Side-chain replacements in a minibinder against a Novosphingobium transcriptional regulator

The target is a transcriptional regulator with an XRE-family helix-turn-helix domain, from an unclassified Novosphingobium; the sequence may represent one domain of the protein.

Target sequence: MANDKAGTSPQHEGPSKWTPFGEALRAIRREKGVLLIDMAEKAGVSPGFLSLMETGKKPIPERIIPAIAAGFDLGPKKTAELDEAARLSAKDYKIHLGPTANQFDRKVALALQTGFAKMTTKKKAKILKLLEEV

Starting binder, 93 residues: RRLRLEGAPPEILREAQRRVARRFGADRPYDSEEELDDNEDDARRFRELLYRYARAAERGEAEPAAEAFREEFPGLFEDMLELLNEAIEELSR

A model of the two together, with the target as the first chain:
């Protein structure tokens, strides 16, 4: 019944309908006391389109974040948080190899593409740490 | 939350539905014709679900229609319901 993990959110975030972007927008709407339709109007999209963006079913046009930030008077910190949430809400991420890519670069990219879904969270964390060490 | 139908004549209920449907329509600026076409499809589907919900609610059979709406457009049902209740109240003054 009660979870023993005091002070920690559930580790398993069950499947959420909402992406990080959607959760961020829902939090902003709750704070500002506005409806999704009001936010869609400020963002220049239909409410249906915004709803599907929030669940990851439609892409997020880059113009949306500045429009929402301006329309709801978000400060720079909250705008940056929204922008990061949007970048974390893509269905796919593409790796551009560029004209100078060698065979090893291609091998690494291919290994990521074919093995990513099978990696453990621990292994992904190690990869992320290595990438941040540039 | 639920649709508040008490005492509202049918013409007020229908006009409230039309107002909410228009507000969720595709009548907004778009960057391209492709984006406009997508939004018109979403708006048509929204109206369809709205009208099905309203008819079901008038018969006291609202919950399956509400769930179908929530499944299609997560997060919009509660907003739609709020606007419908506001429109009914406003039109009933």
């Amino acid at each position: 019944m009660a979870n023993d993990k005091a002070g920690t959110s559930p580790q398993h975030e069950g499947p959420s309908k909402w992406t990080p972007f959607g959760e961020a927008l829902r939090a902003i709407r709750r704070e500002k006391g506005v409806l999704l339709i009001d936010m869609a109007e400020k963002a220049g999209v239909s409410p249906g389109f915004l709803s599907l963006m929030e669940t990851g079913k439609k892409p997020i046009p880059e113009r949306i974040i500045p429009a929402i930030a301006a329309g709801f008077d978000l400060g720079p910190k909250k705008t940056a948080e929204l922008d990061e949430a949007a970048r974390l809400s893509a269905k796919d991420y593409k790796i551009h190899l560029g004209p100078t890519a060698n065979q090893f670069d291609r091998k690494v990219a291919l290994a990521l593409q074919t093995g990513f879904a099978k990696m453990t969270t621990k292994k992904k964390a190690k990869i992320l740490k290595l990438l941040e060490e540039v | 939350r639920r649709l508040r139908l008490e005492g509202a004549p049918p013409e007020i209920l229908r006009e409230a539905q039309r107002r909410v449907a228009r507000r969720f329509g595709a009548d907004r600026p778009y960057d391209s014709e492709e984006e406009l076409d997508d939004n018109e499809d979403d708006a048509r589907r929204f109206r369809e679900l709205l009208y099905r919900y309203a008819r079901a609610a008038e018969r006291g059979e609202a919950e399956p229609a509400a769930e179908a709406f929530r499944e299609e457009f997560p997060g919009l049902f509660e907003d739609m319901l709020e606007l419908l209740n506001e429109a009914i109240e406003e039109l009933s003054r």

The site combines nonpolar target residues (Trp18, Leu35, Leu36, Ile37, Phe49), a small-residue stretch from Gly44 to Gly48, and basic residues including Lys57, Lys58 and Arg63. Nothing here has been assayed: all structures and effects on binding are model predictions. Each candidate is compared with the incumbent, the best design so far, initially the starting binder, which has no reliable pose.

1. Glutamine in place of Asn39, in binder helix 2, is predicted to strengthen binding. A defined complex emerges, with Gln39 against target Ser46 and Phe49. The extra methylene may help the amide reach this surface. The candidate becomes the incumbent.

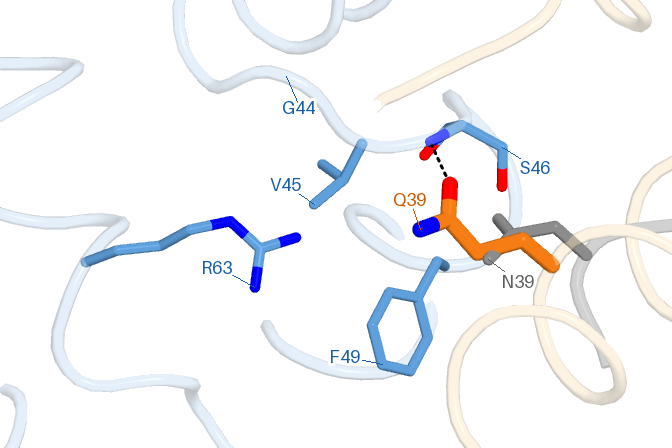
Glutamine in place of Asn39 near target Ser46 and Phe49, with the old side chain gray, the new one orange and target residues blue. These views use one predicted model apiece and draw its polar contacts as dashes; the description keeps to bonds found in a majority of the models.

2. With tryptophan in place of Pro74, in helix 4, predicted binding is weaker. Proline rests against target Lys17, Trp18 and Thr55, and its backbone hydrogen-bonds to Ser51. The candidate has no dependable pose, perhaps because the indole is too large or the helix needs proline's rigidity.

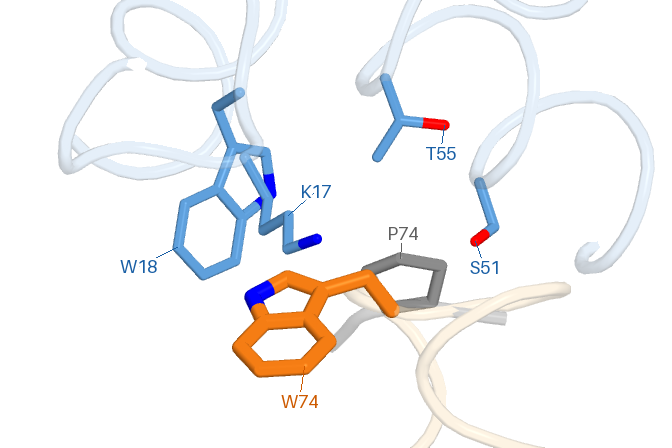
Tryptophan in place of Pro74, with target Lys17, Trp18, Ser51 and Thr55.

3. Phenylalanine in place of Gln39 is inferior by the score. Glutamine's contacts with target Ser46 and Phe49 give way to an uncertain placement of the binder. Despite the aromatic neighbor, this position seems to suit a flexible amide better than a ring.

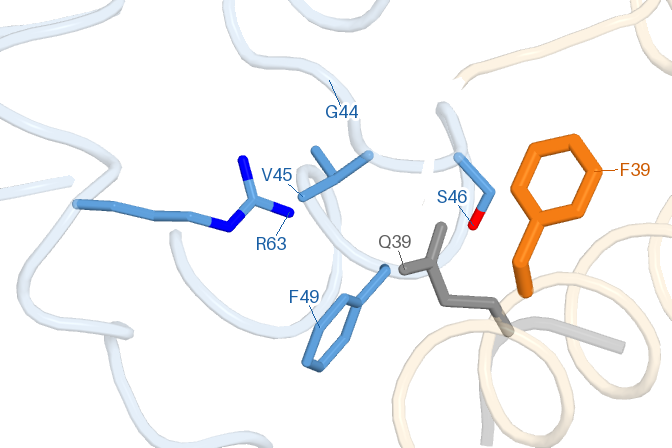
Phenylalanine in place of Gln39, with target Ser46 and Phe49.

4. Tyrosine in place of Leu76, in helix 4, is predicted to weaken binding greatly. Leucine fits against target Leu36 and Pro47, whereas the candidate cannot be placed reliably. This nonpolar patch may lack room for a rigid phenol.

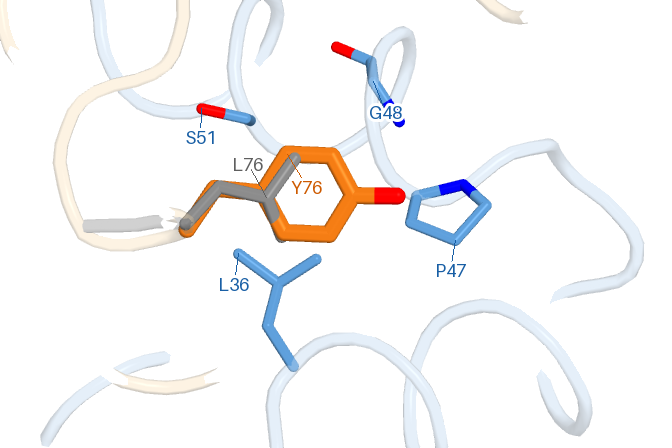
Tyrosine in place of Leu76, with target Leu36, Pro47 and Ser51.

5. Lysine in place of Glu72, in helix 3, gives weaker predicted binding. Glutamate only grazes target Leu52 and Lys57, yet the pose becomes uncertain without it. Reversing the charge near a target lysine could be responsible, although no salt bridge is evident.

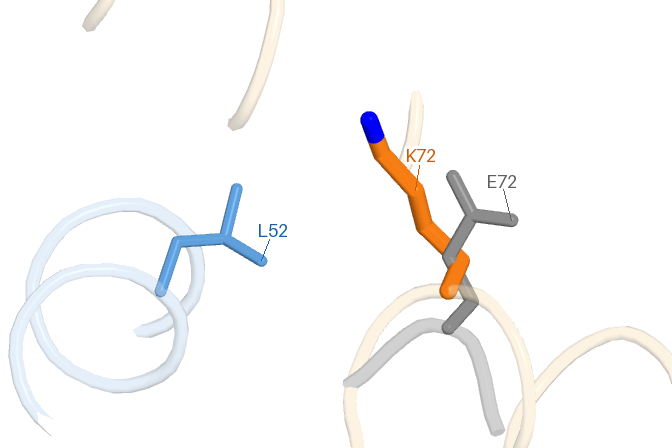
Lysine in place of Glu72, with target Leu52.

6. Proline in place of Gln39 is predicted to weaken binding. The arrangement that brings glutamine against target Ser46 and Phe49 is no longer well defined. Proline lacks glutamine's reach and amide, and may also distort helix 2.

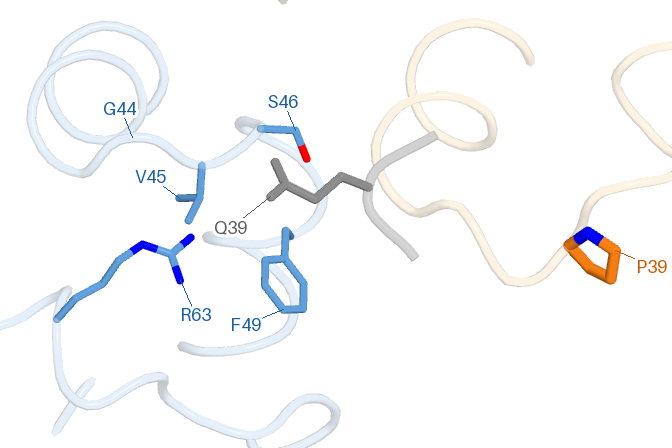
Proline in place of Gln39, laid onto the earlier design's pose, with target Ser46 and Phe49.

7. Methionine in place of Phe24 (helix 1), together with serine in place of Asp42 (helix 2), is superior by the score. Met24 retains phenylalanine's contacts with target Ile37 and Pro47, while position 42 shifts from target Gly48 to Phe49. Binder Asp41 gains a salt bridge to target Lys58, and binder Arg23 loses one to target Asp38. A small, neutral serine plausibly suits the aromatic surface better than a carboxylate, but neither replacement can be credited alone. Both enter the incumbent.

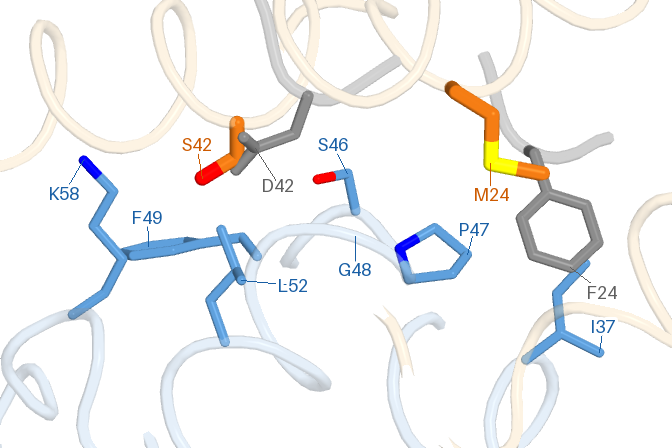
Methionine in place of Phe24 and serine in place of Asp42, with target Ile37, Pro47, Gly48 and Phe49.

8. With tyrosine in place of Asp31, in a binder loop, predicted binding is weaker. Both side chains lie against target Arg63, so the contacts do not explain the difference. Losing a negative charge beside the arginine is a possible cause.

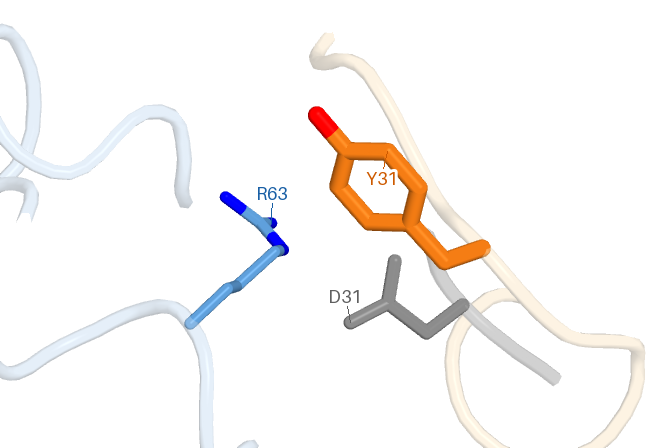
Tyrosine in place of Asp31, with target Arg63.

9. Glutamate in place of Asp38 and asparagine in place of Gln39, both in helix 2, make a candidate far inferior by the score. Glu38 keeps the salt bridge to target Lys58 and the contacts with Phe49 and Pro59, but no longer packs against the lysine. Asn39 stays on target Phe49 and adds hydrogen bonds to Ser46, while the binder's Pro29 backbone loses one to target Arg63. Side-chain length may matter at either position; the new hydrogen bonds do not rescue the pair.

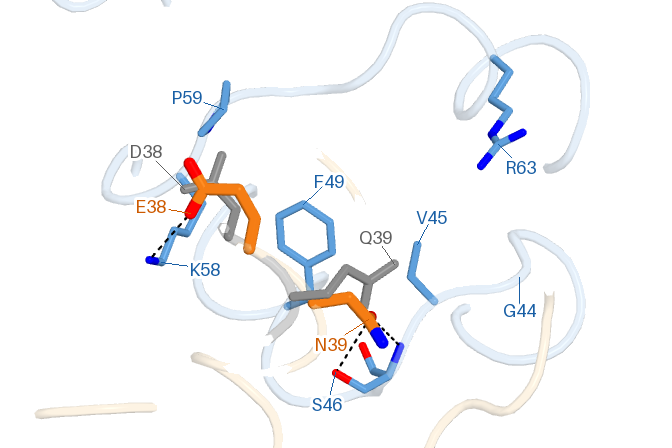
Glutamate in place of Asp38 and asparagine in place of Gln39, with target Ser46, Phe49, Lys58 and Pro59.

10. Tryptophan in place of loop residue Glu35, combined with lysine in place of Glu71 in helix 3, is predicted to weaken binding. Trp35 adds target Pro59 to glutamate's contacts with Phe49 and Pro61, but gives up the salt bridge to Arg63. Position 71 loses its backbone hydrogen bond to target Lys57. Either the bulkier ring or the added positive charge could be at fault.

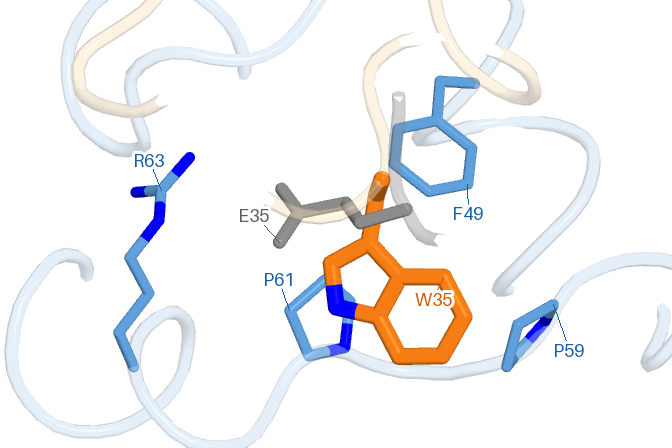
Tryptophan in place of Glu35, with target Phe49, Pro59, Pro61 and Arg63.

11. With histidine in place of Glu35, predicted binding is much stronger. Histidine keeps the contacts with target Phe49 and Pro61 without the salt bridge to Arg63, which is therefore dispensable at this position. The surrounding loop adjusts: binder Tyr30 gains target Val45 and Ser46, and binder Arg28 moves from target Gly44 and Val45 to Ile37. A compact ring may suit the phenylalanine and proline while letting the loop settle. This candidate becomes the incumbent.

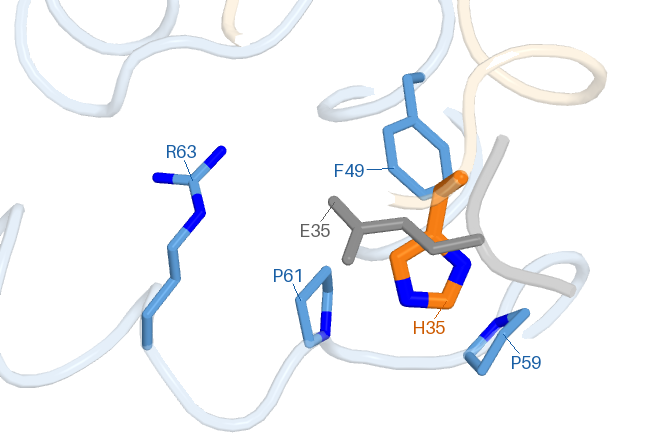
Histidine in place of Glu35, with target Phe49, Pro61 and Arg63.

12. Histidine in place of Glu72 is predicted to weaken binding substantially. Where glutamate only skims the target, His72 packs against Leu52 and makes a backbone hydrogen bond to Lys57. Elsewhere, binder Asp31 loses its backbone hydrogen bond to target Gly44. As with lysine, removing the acid may be the cost, and closer local contact does not offset it.

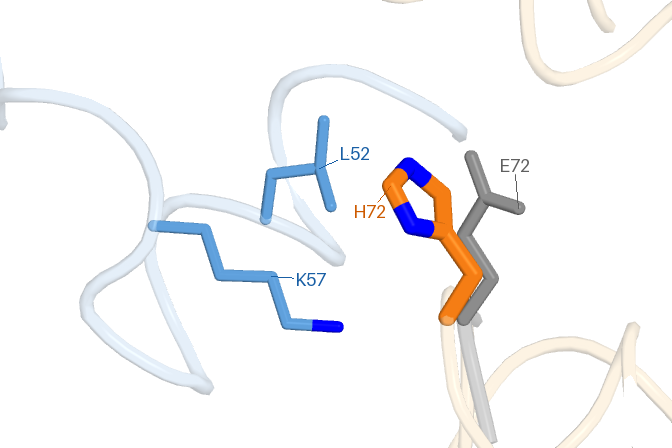
Histidine in place of Glu72, with target Leu52 and Lys57.

13. Tyrosine in place of Leu83, in helix 4, is far inferior by the score. The side chain moves from target Leu35 to Ile37, and the backbone hydrogen bond between binder Asp31 and target Gly44 disappears. The larger ring may shift the binder away from a fit that leucine permits.

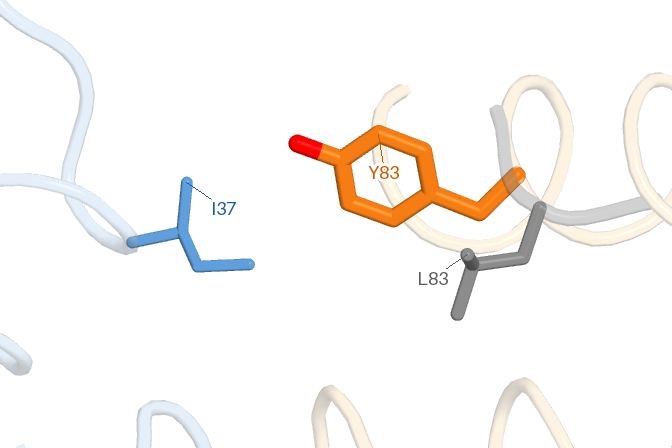
Tyrosine in place of Leu83, with the old binder laid onto the new pose, beside target Ile37.

14. Leucines in place of Arg23 (helix 1) and Phe46 (helix 2) give much weaker predicted binding. Both positions are marginal before and after: on the target, the first brushes Ile37 and the second Gly48. Binder Asp31 loses its salt bridge to target Arg63. The direct contacts explain little, so one or both original residues may support the binder's shape.

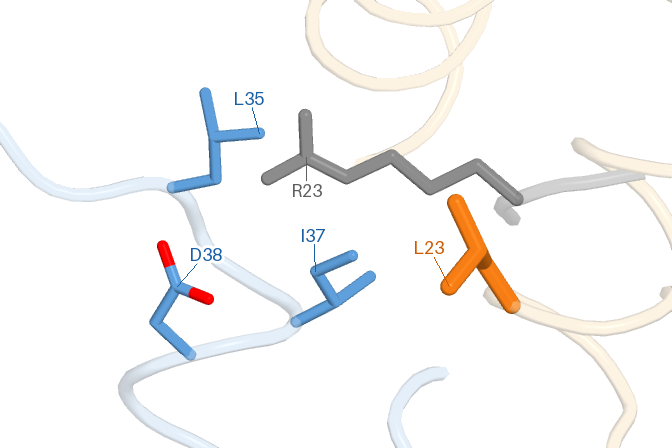
Leucine in place of Arg23, with target Leu35, Ile37 and Asp38.

15. Histidine in place of loop residue Pro29 leaves predicted binding essentially unchanged. Neither residue makes a lasting target contact, which probably accounts for the tolerance. Binder Asp41 gains a salt bridge to target Lys58, while binder Ser42 loses hydrogen bonds to target Ser46 and Phe49. The incumbent stays.

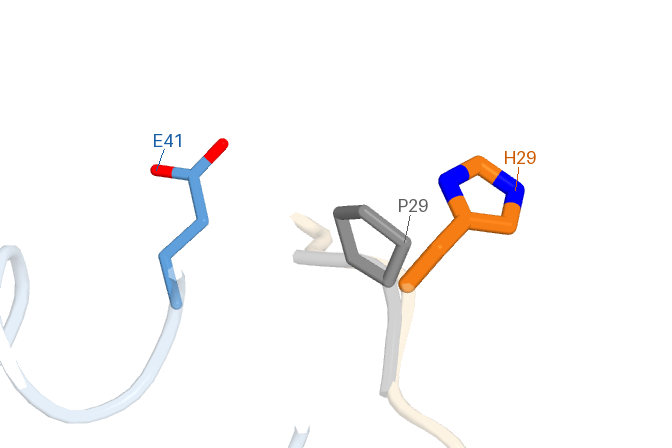
Histidine in place of Pro29, with target Glu41.

16. Valine in place of Leu76 is predicted to weaken binding. Leucine spans target Leu36, Pro47 and Ser51, whereas valine reaches only Leu36. Taken with the tyrosine candidate, this suggests a narrow size preference, with valine too short and tyrosine too bulky.

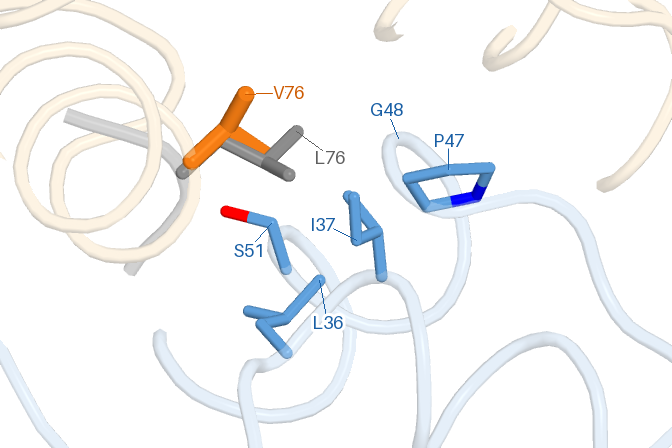
Valine in place of Leu76, with target Leu36, Pro47 and Ser51.

17. With methionine in place of Asp31 and lysine in place of Ser42, predicted binding is far weaker. In the incumbent, Asp31 holds target Gly44 by a backbone hydrogen bond and Arg63 by a salt bridge, while Ser42 lies on target Gly48 and Phe49 and hydrogen-bonds to Ser46 and the Phe49 backbone. The candidate has no trustworthy pose. Loss of the acid, crowding by lysine or both could be responsible.

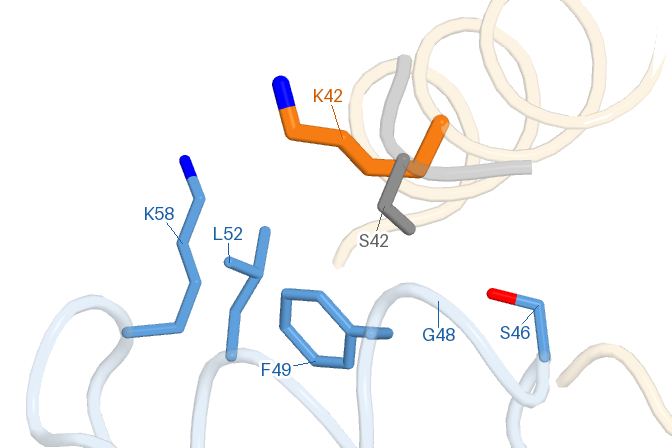
Lysine in place of Ser42, with target Ser46, Gly48, Phe49 and Lys58.

18. Lysine in place of Arg70, in helix 3, is about level with the incumbent by the score. Arginine only grazes target Lys17, and lysine makes no persistent contact. A peripheral replacement that preserves charge plausibly matters little, and it is not carried forward.

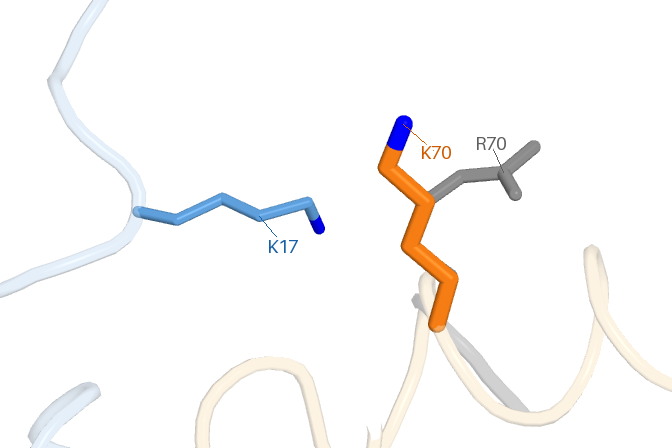
Lysine in place of Arg70, with target Lys17.

The best design overall is candidate 11, carrying Met24, His35, Gln39 and Ser42. Its interface is modelled with confidence, and its predicted binding is far stronger than that of the starting binder.

Final sequence: RRLRLEGAPPEILREAQRRVARRMGADRPYDSEEHLDDQEDSARRFRELLYRYARAAERGEAEPAAEAFREEFPGLFEDMLELLNEAIEELSR

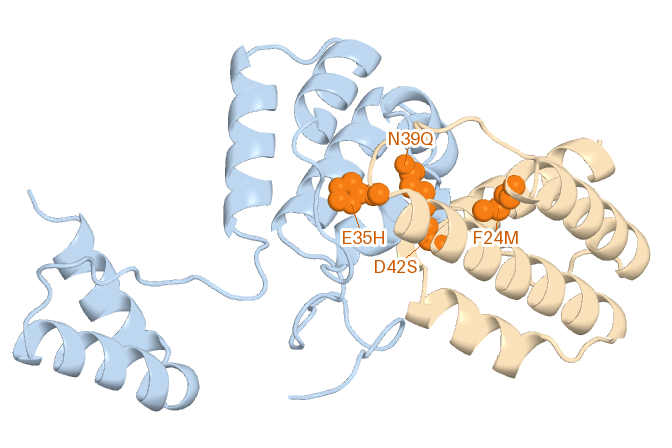
The final complex, with the target pale blue, the binder pale orange and side chains that differ from the start as orange spheres.

The predictions favor a binder that surrounds target Phe49 with modestly sized polar side chains: histidine at 35, aspartate at 38, glutamine at 39 and serine at 42, the last two also hydrogen-bonding to target Ser46. They favor acids facing the target's basic residues, with binder Asp31 and Glu34 on Arg63 and binder Asp38 on Lys58. The evidence for Asp38 and Ser42 comes from paired replacements.

Around helix 4, the modelled interface rests largely on nonpolar fit: binder Phe73 on target Leu52, Pro74 on target Trp18, Leu76 on target Leu36 and Pro47, and Leu83 on target Leu35. Binder Glu78 adds a salt bridge to target Arg26, and Asp79 hydrogen-bonds to the backbone of target Leu36 and Ile37. The predictions disfavor large aromatics at binder positions 31, 39, 74, 76 and 83, proline at 39, a shorter side chain at 76, and lysine or histidine in place of Glu72.